# Editing a nanobody against a GyrI-like protein

The surface that this nanobody covers is a patchwork of helices, strands and loops, where nonpolar and aromatic side chains lie among charged ones. It belongs to a GyrI-like domain-containing protein from Hyphomicrobiales.

Target sequence: MTIETIEVVETPYLYVDGEAPMDPALISREMDKAFTRLTAFLNAQKVTPEGSPMVVYHDYDPEKMVFRAAMHVSKTDACKAVGDVKADATPGGPVYTFTHIGPYSTLRDAYVAAESELAREGKILGIPTWEVYANDPARTRESELRTDVYSVVTAT

Starting nanobody: QVQLQESGGGLVQPGGSLRLSCAASGLLSSINVTSWYRQAPGKERELVATTRLNDGRTQYADSVKGRFTISRDNAKNTVSLQMNSLKPEDTAVYYCNLNDYSARSPGNYWGQGTQVTVSS

Modelled complex:
Amino acid sequence: MTIETIEVVETPYLYVDGEAPMDPALISREMDKAFTRLTAFLNAQKVTPEGSPMVVYHDYDPEKMVFRAAMHVSKTDACKAVGDVKADATPGGPVYTFTHIGPYSTLRDAYVAAESELAREGKILGIPTWEVYANDPARTRESELRTDVYSVVTAT
Amino acid sequence: QVQLQESGGGLVQPGGSLRLSCAASGLLSSINVTSWYRQAPGKERELVATTRLNDGRTQYADSVKGRFTISRDNAKNTVSLQMNSLKPEDTAVYYCNLNDYSARSPGNYWGQGTQVTVSS
Repeated sequence: MTIETIEVVETPYLYVDGEAPMDPALISREMDKAFTRLTAFLNAQKVTPEGSPMVVYHDYDPEKMVFRAAMHVSKTDACKAVGDVKADATPGGPVYTFTHIGPYSTLRDAYVAAESELAREGKILGIPTWEVYANDPARTRESELRTDVYSVVTAT
Repeated sequence: QVQLQESGGGLVQPGGSLRLSCAASGLLSSINVTSWYRQAPGKERELVATTRLNDGRTQYADSVKGRFTISRDNAKNTVSLQMNSLKPEDTAVYYCNLNDYSARSPGNYWGQGTQVTVSS
């Protein structure tokens, strides 16, 4: 696994807020619920997402996992946010990126490796950090799941 | 893999001060949030203070704001809670907590706690 720095363009997304206790099974359940709600909204509004499902970590709570279940959309479609479906944008500029191939239960190992590499240079992952789920877990073996991670480059 | 050890608790008179320390063993480059919680007998555990690694942001419970200060020493892998102007209401077991928001496989680590007693 290799961490890279790339340039990205600020990109709008629609999202549903989610939260769960710090328990992987409950987190997975709440993420599924949030994506189900978001997908129903996108279908009702005739929005075609511009990429794979993603989770955005915009903030950190000491008592619970908080997250945004999200899909990149056009600027026009981002204006359709209403009620519990909100809009924001992934930031433009330099980001760290790395890829995990394997079960979601081992994604933490990729974070540890990336953060260890950055720490040697006095650097850390930033806020926001977002995970893009490149392939469908319903149609993909766990050992072949691909998760692409992006994180804002910050000075420490 | 990550282990936490609190220290610095004890008996102190009202108006006094204590400094709690939480030492972490293991690689913590993936730990995002460190917090102090407390639990008094017969009460629910409550958040006291929090600090975030990524931006150093701190938060405090209203009941301790202005009296307690959380600080972090990344080189020593320690987090401290300076407690001034202590009151009998601050009597509790204080716990250190570290959260690692590494996506769908988070780490959540707790110390065993250290007793703080504010009494004459």

Residues are numbered sequentially along each chain, without an antibody numbering scheme. All structures here are computed, and each verdict on binding is a prediction drawn from a modeled interface rather than a measurement.

Every design edits the parent sequence, meaning the best binder so far, and replaces it only by coming out ahead. CDR1, CDR2 and CDR3 are the nanobody's binding loops.

## Design 1: R104→G/S105→P

Q: The starting nanobody cannot be placed reliably on the target, so its CDR3 residues R104 and S105 have no assignable partners. What do glycine and proline do here?

A: The design comes out behind in the prediction. Its placement is also uncertain, so contacts cannot explain why.

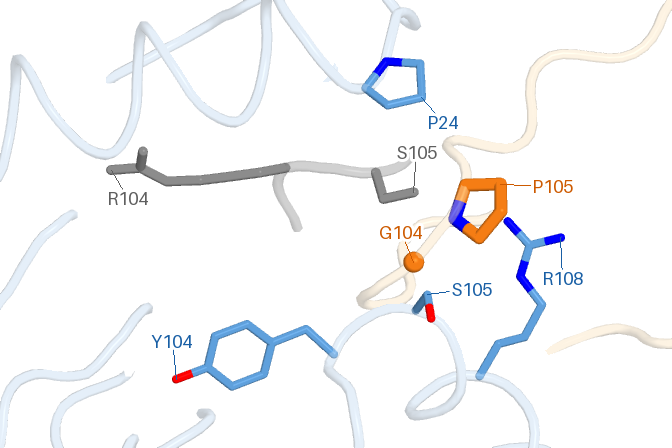
R104→G/S105→P near target P24, Y104, S105 and R108, with the old binder overlaid on the new pose, old side chains in gray, new ones in orange and target residues in blue. In every panel, a dashed line is a polar contact in that particular model; the description keeps to bonds found in a majority of the models.

## Design 2: S105→A/P106→V

Q: Binder S105 and P106, in CDR3, likewise lack dependable contacts. How do two small nonpolar replacements fare?

A: Predicted binding is essentially unchanged. There is still no trustworthy pose, and the parent sequence stays.

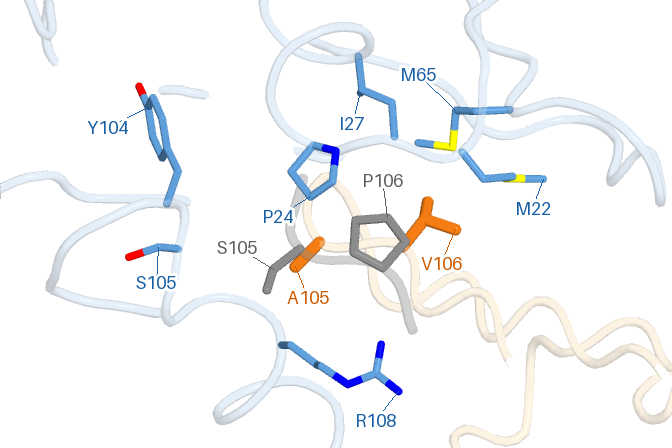
S105→A/P106→V near target M22, P24, I27, M65 and R108.

## Design 3: R52→H/P106→D

Q: With no established partners for either residue, what follows when CDR2 arginine 52 becomes histidine and CDR3 proline 106 becomes aspartate?

A: The calculation disfavors the pair. The pose remains unresolved and offers no structural explanation.

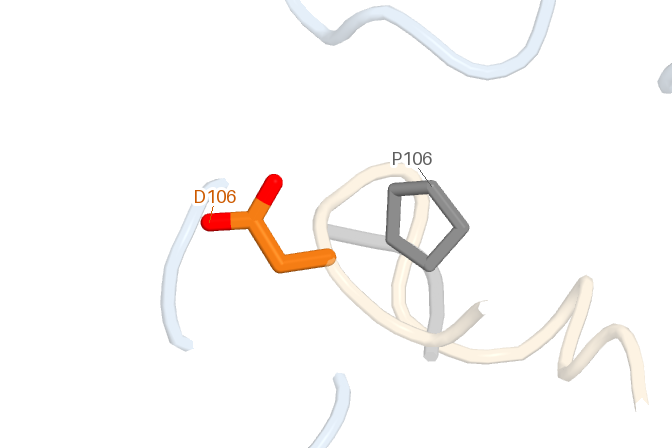
P106→D with the old binder overlaid on the new pose and no target residue near enough to draw.

## Design 4: S102→I

Q: Binder S102 is a small polar CDR3 residue, also without a known partner. What does a branched hydrocarbon do in its place?

A: Predicted affinity rises sharply, and this becomes the parent sequence. The nanobody now has a defined pose, with I102 against target R108 and Y111 on a helix. This lone edit earns the credit, probably because isoleucine buries surface against the tyrosine ring and the arginine's hydrocarbon stem.

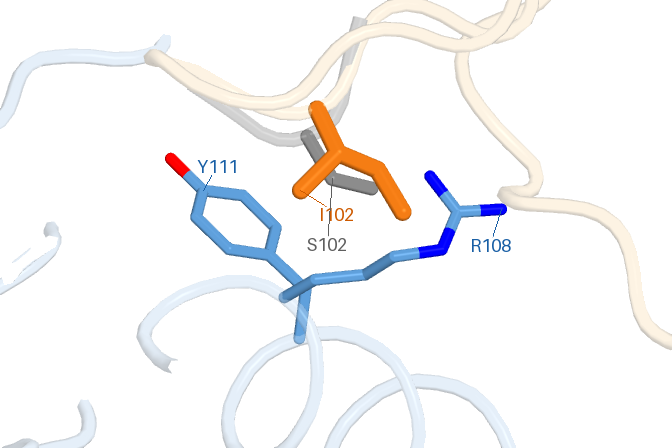
S102→I beside target R108 and Y111.

## Design 5: L53→R

Q: Binder L53, in CDR2, only grazes target I124. Does a positive charge matter here?

A: The prediction stays about level, so the edit is dropped. Arginine grazes the same residue, suggesting a position exposed enough to tolerate charge.

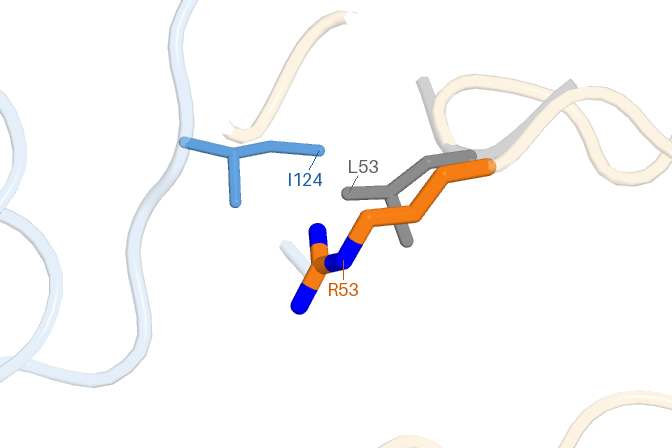
L53→R beside target I124.

## Design 6: T50→L/R57→T

Q: In CDR2, T50 rests on target P62, and R57 forms a salt bridge with target D59. How do leucine and threonine compare?

A: Predicted binding is weaker. Both new residues meet target Y60, and leucine keeps the P62 contact, but target D59 loses its salt bridges to binder positions 57 and 52. The added packing may not repay the lost charge pairing.

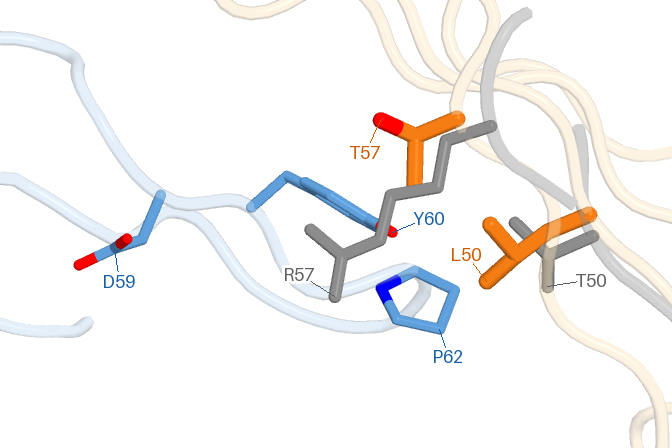
T50→L/R57→T with target D59, Y60 and P62.

## Design 7: S29→T/D100→I

Q: CDR1 residue S29 hydrogen-bonds to target E115, while CDR3 residue D100 forms a salt bridge with target R108. What happens with threonine and isoleucine?

A: The calculation strongly favors this design, and both edits carry forward. Binder T29 lies against target Y111, and I100 against target R108. Nearby, binder I102 reaches target L107, and binder A103 gains contact with target M31 and a backbone hydrogen bond to target Y57. CDR3 seems to seat better despite losing a salt bridge, though neither edit is tested alone.

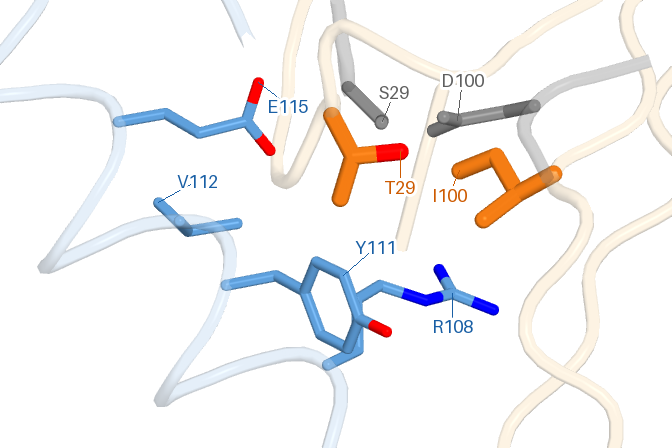
S29→T/D100→I with target R108, Y111, V112 and E115.

## Design 8: N97→Y/P106→M

Q: In CDR3, N97 skims target P62, while P106 sits against target P24 and I27 and bonds through its backbone to target R108. What do larger side chains do?

A: Predicted affinity falls steeply. Methionine reaches target M22, I27 and M65 but lacks the backbone bond, and tyrosine only brushes target M22 and P62. The pose shifts and CDR1 loses contacts, perhaps because of the added bulk or the loss of proline's rigidity.

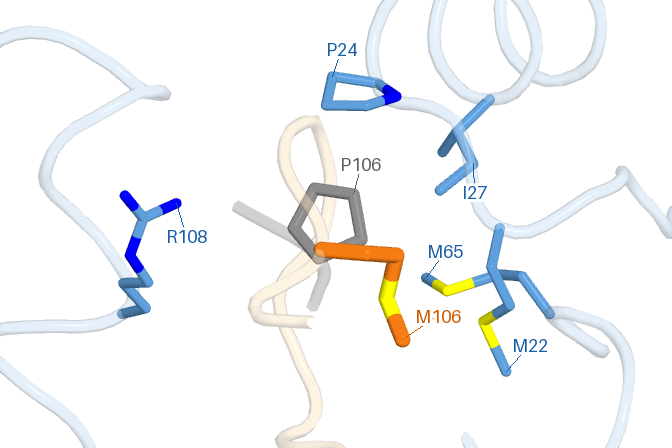
P106→M among target M22, P24, I27, M65 and R108.

## Design 9: I102→Y/S105→E

Q: Binder I102 contacts target L107, R108 and Y111. Binder S105 hydrogen-bonds to target R108 and the backbone of target S105. How do tyrosine and glutamate fare in these CDR3 positions?

A: This is a much poorer predicted binder. Tyrosine trades target L107 for V112, while glutamate touches target P24 and S105 without serine's hydrogen bonds. Both sites may need compact side chains, but either edit could dominate the loss.

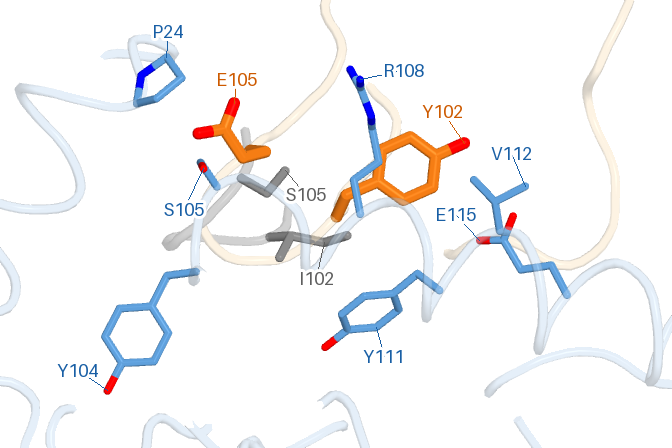
I102→Y/S105→E with target P24, S105, R108, Y111 and V112.

## Design 10: I31→M/N99→L

Q: CDR1 residue I31 touches target Y60, L125 and T129. CDR3 residue N99 touches target M22 and hydrogen-bonds to the backbone of target P62. What do methionine and leucine change?

A: Predicted binding is stronger, and both edits join the parent sequence. Binder M31 exchanges target Y60 for Y57 and Y111, while L99 lies against target M22, P62 and E63. Framework Y37 now bonds to the target P62 backbone. Flexible methionine may fit the aromatic patch better, and Y37 may make up for asparagine's lost bond, but the contributions cannot be separated.

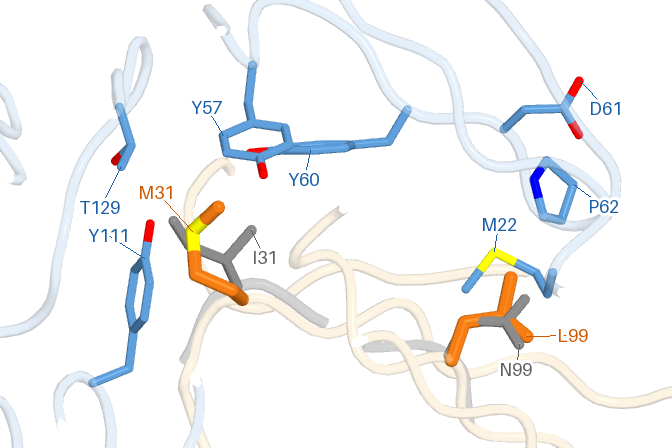
I31→M/N99→L with target M22, Y57, Y60, P62, Y111 and T129.

## Design 11: D55→G/I102→S

Q: CDR2 residue D55 leans on target I127, and CDR3 residue I102 on target L107, R108 and Y111. What if both shrink?

A: The design comes out behind in the prediction. Glycine hardly reaches target I127, and serine replaces isoleucine's packing with a hydrogen bond to target E131. Given design 4, the lost nonpolar contact is the likelier cause.

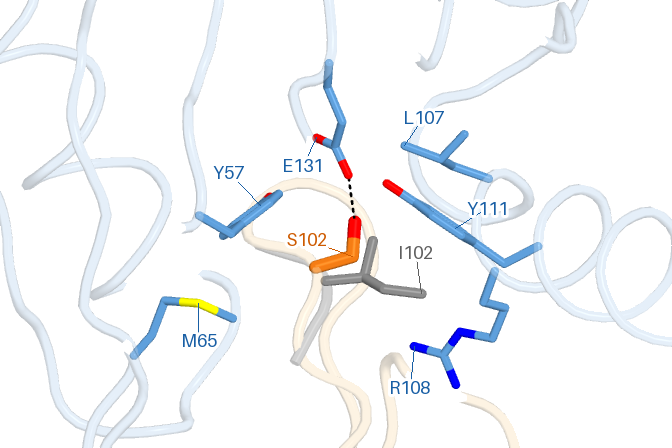
I102→S with target L107, R108, Y111 and E131.

## Design 12: S35→Y

Q: Binder S35, in CDR1, makes marginal contact with target P62. What does an aromatic ring do there?

A: Predicted affinity falls a long way. Tyrosine contacts target P62 and bonds to the backbone of target D61, but binder T50 and L99 lose P62, and binder A103 loses target M31. The ring probably crowds out useful neighbors.

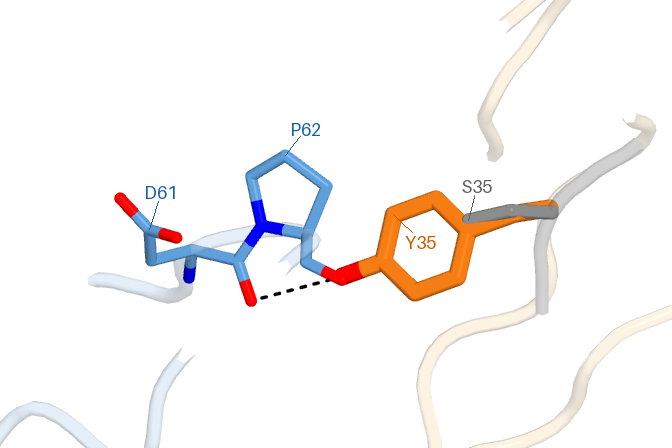
S35→Y beside target D61 and P62.

## Design 13: S30→I/I100→P

Q: CDR1 residue S30 bonds to target E115 through both side chain and backbone, and touches target I124. CDR3 residue I100 rests on target R108. How do isoleucine and proline compare?

A: The calculation disfavors them. Binder I30 adds packing against target E115 and L125 but loses the side-chain bond, while P100 still touches target R108. The missing hydroxyl or proline's backbone constraint could be responsible.

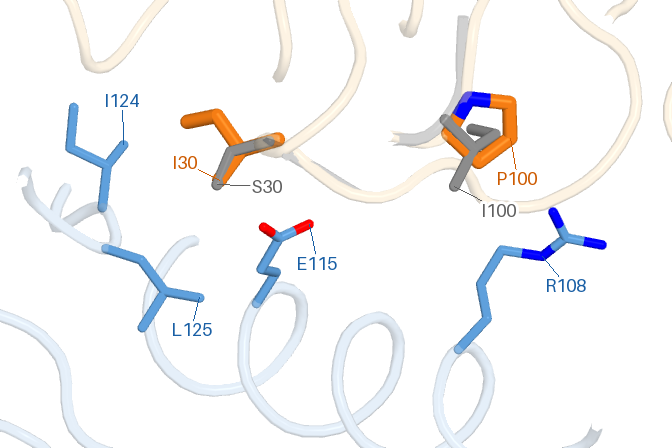
S30→I/I100→P with target R108, E115, I124 and L125.

## Design 14: L53→A/N54→S

Q: In CDR2, L53 now contacts target I124, while N54 touches target I127 and bonds to the backbone of target L125. Does trimming them matter?

A: Predicted affinity holds roughly steady, and the parent sequence stays. Alanine largely withdraws from target I124, but serine keeps the hydrogen bond and contacts target G126 and I127. Position 53 again appears to contribute little.

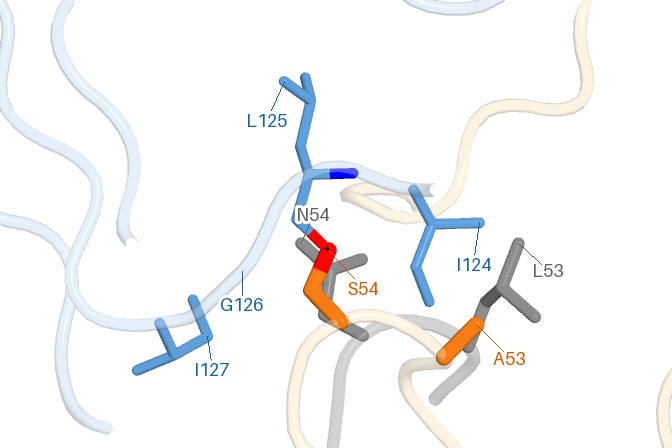
L53→A/N54→S along target I124, L125, G126 and I127.

## Design 15: L99→Q/G107→R

Q: In CDR3, L99 contacts target M22, P62 and E63, and G107 lies just within reach of target M22 and R108. What follows from glutamine and arginine?

A: Predicted binding is far weaker, and the nanobody can no longer be placed reliably. Lost nonpolar packing, crowding or repulsion from target R108 is plausible, but no dependable contacts remain to tell them apart.

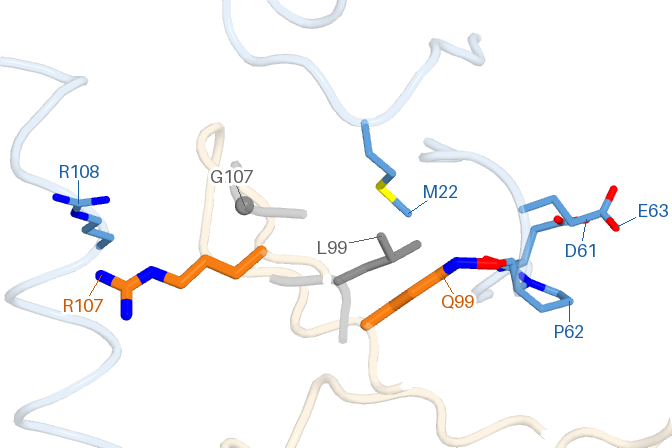
L99→Q/G107→R near target M22, P62, E63 and R108.

## Design 16: V33→I/R52→G

Q: CDR1 residue V33 touches target Y60, and CDR2 residue R52 touches target Y60 and I127. What if the first grows and the second loses its side chain?

A: The prediction is about even, so neither edit is kept. Isoleucine retains target Y60, which glycine scarcely reaches. Binder L53 picks up target Y60 and I127, possibly standing in for the arginine.

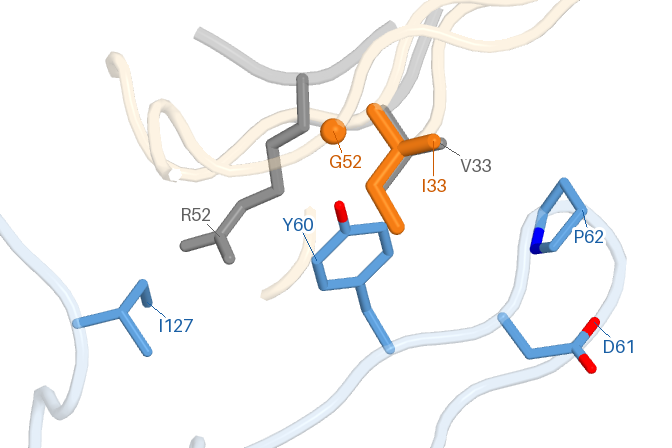
V33→I/R52→G with target Y60, D61, P62 and I127.

## Design 17: R52→N/Y109→R

Q: Binder R52 spans target Y60 and I127, and CDR3 residue Y109 hydrogen-bonds to target R108. How do asparagine and arginine fare?

A: They make a poorer predicted binder. Asparagine keeps only target Y60, and binder R109 puts a positive charge near target R108. Since design 16 tolerates losing R52, repulsion in place of a hydrogen bond is the likelier explanation.

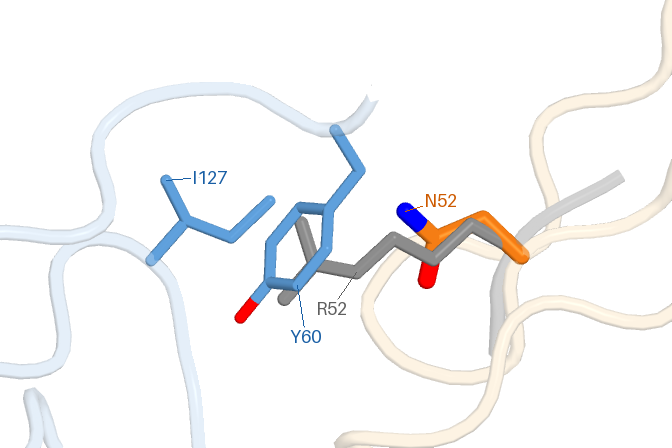
R52→N beside target Y60 and I127.

## The resulting nanobody

Design 10 is the best overall, carrying S29→T/I31→M/N99→L/D100→I/S102→I. It comes out far ahead of the start in the prediction, with a confidently modeled interface.

Final sequence: QVQLQESGGGLVQPGGSLRLSCAASGLLTSMNVTSWYRQAPGKERELVATTRLNDGRTQYADSVKGRFTISRDNAKNTVSLQMNSLKPEDTAVYYCNLLIYIARSPGNYWGQGTQVTVSS

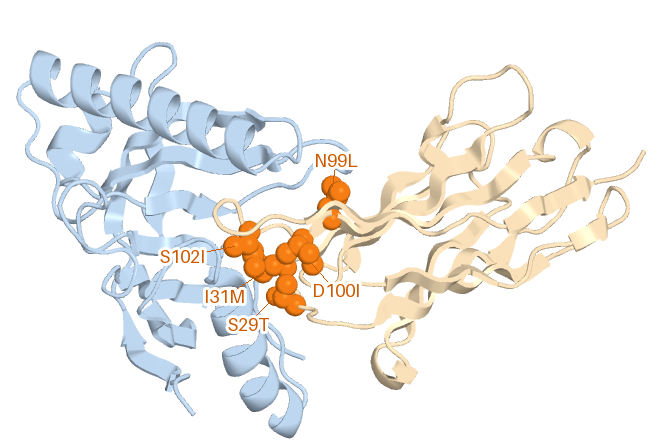
The whole final complex, with the target in pale blue, the binder in pale orange and side chains that differ from the start as orange spheres.

## What this target wants from a binder

The predictions favor medium-sized nonpolar side chains in CDR3. The clearest case is binder I102, against target L107, R108 and Y111. Paired edits also support binder I100 against target R108 and binder L99 against target M22 and P62. In CDR1, they support methionine at 31, against target Y57 and Y111, and threonine at 29, bonded to target E115.

Around these, the favored model keeps several polar contacts: binder S30 with target E115, binder R57 with target D59, and binder S105, Y109 and the P106 backbone with target R108. Binder Y101 and A103, never edited, cover the target's Y57 to V66 region. Binder position 53 accepts both small and charged residues, with little predicted change.

The calculation disfavors tyrosine at binder position 35. It also disfavors designs that enlarge binder S105 to glutamate or P106 to methionine, replace I102 with serine or tyrosine, remove the salt bridges to target D59, or put arginine at binder position 107 or 109 near target R108, although each of those changes comes with a second edit.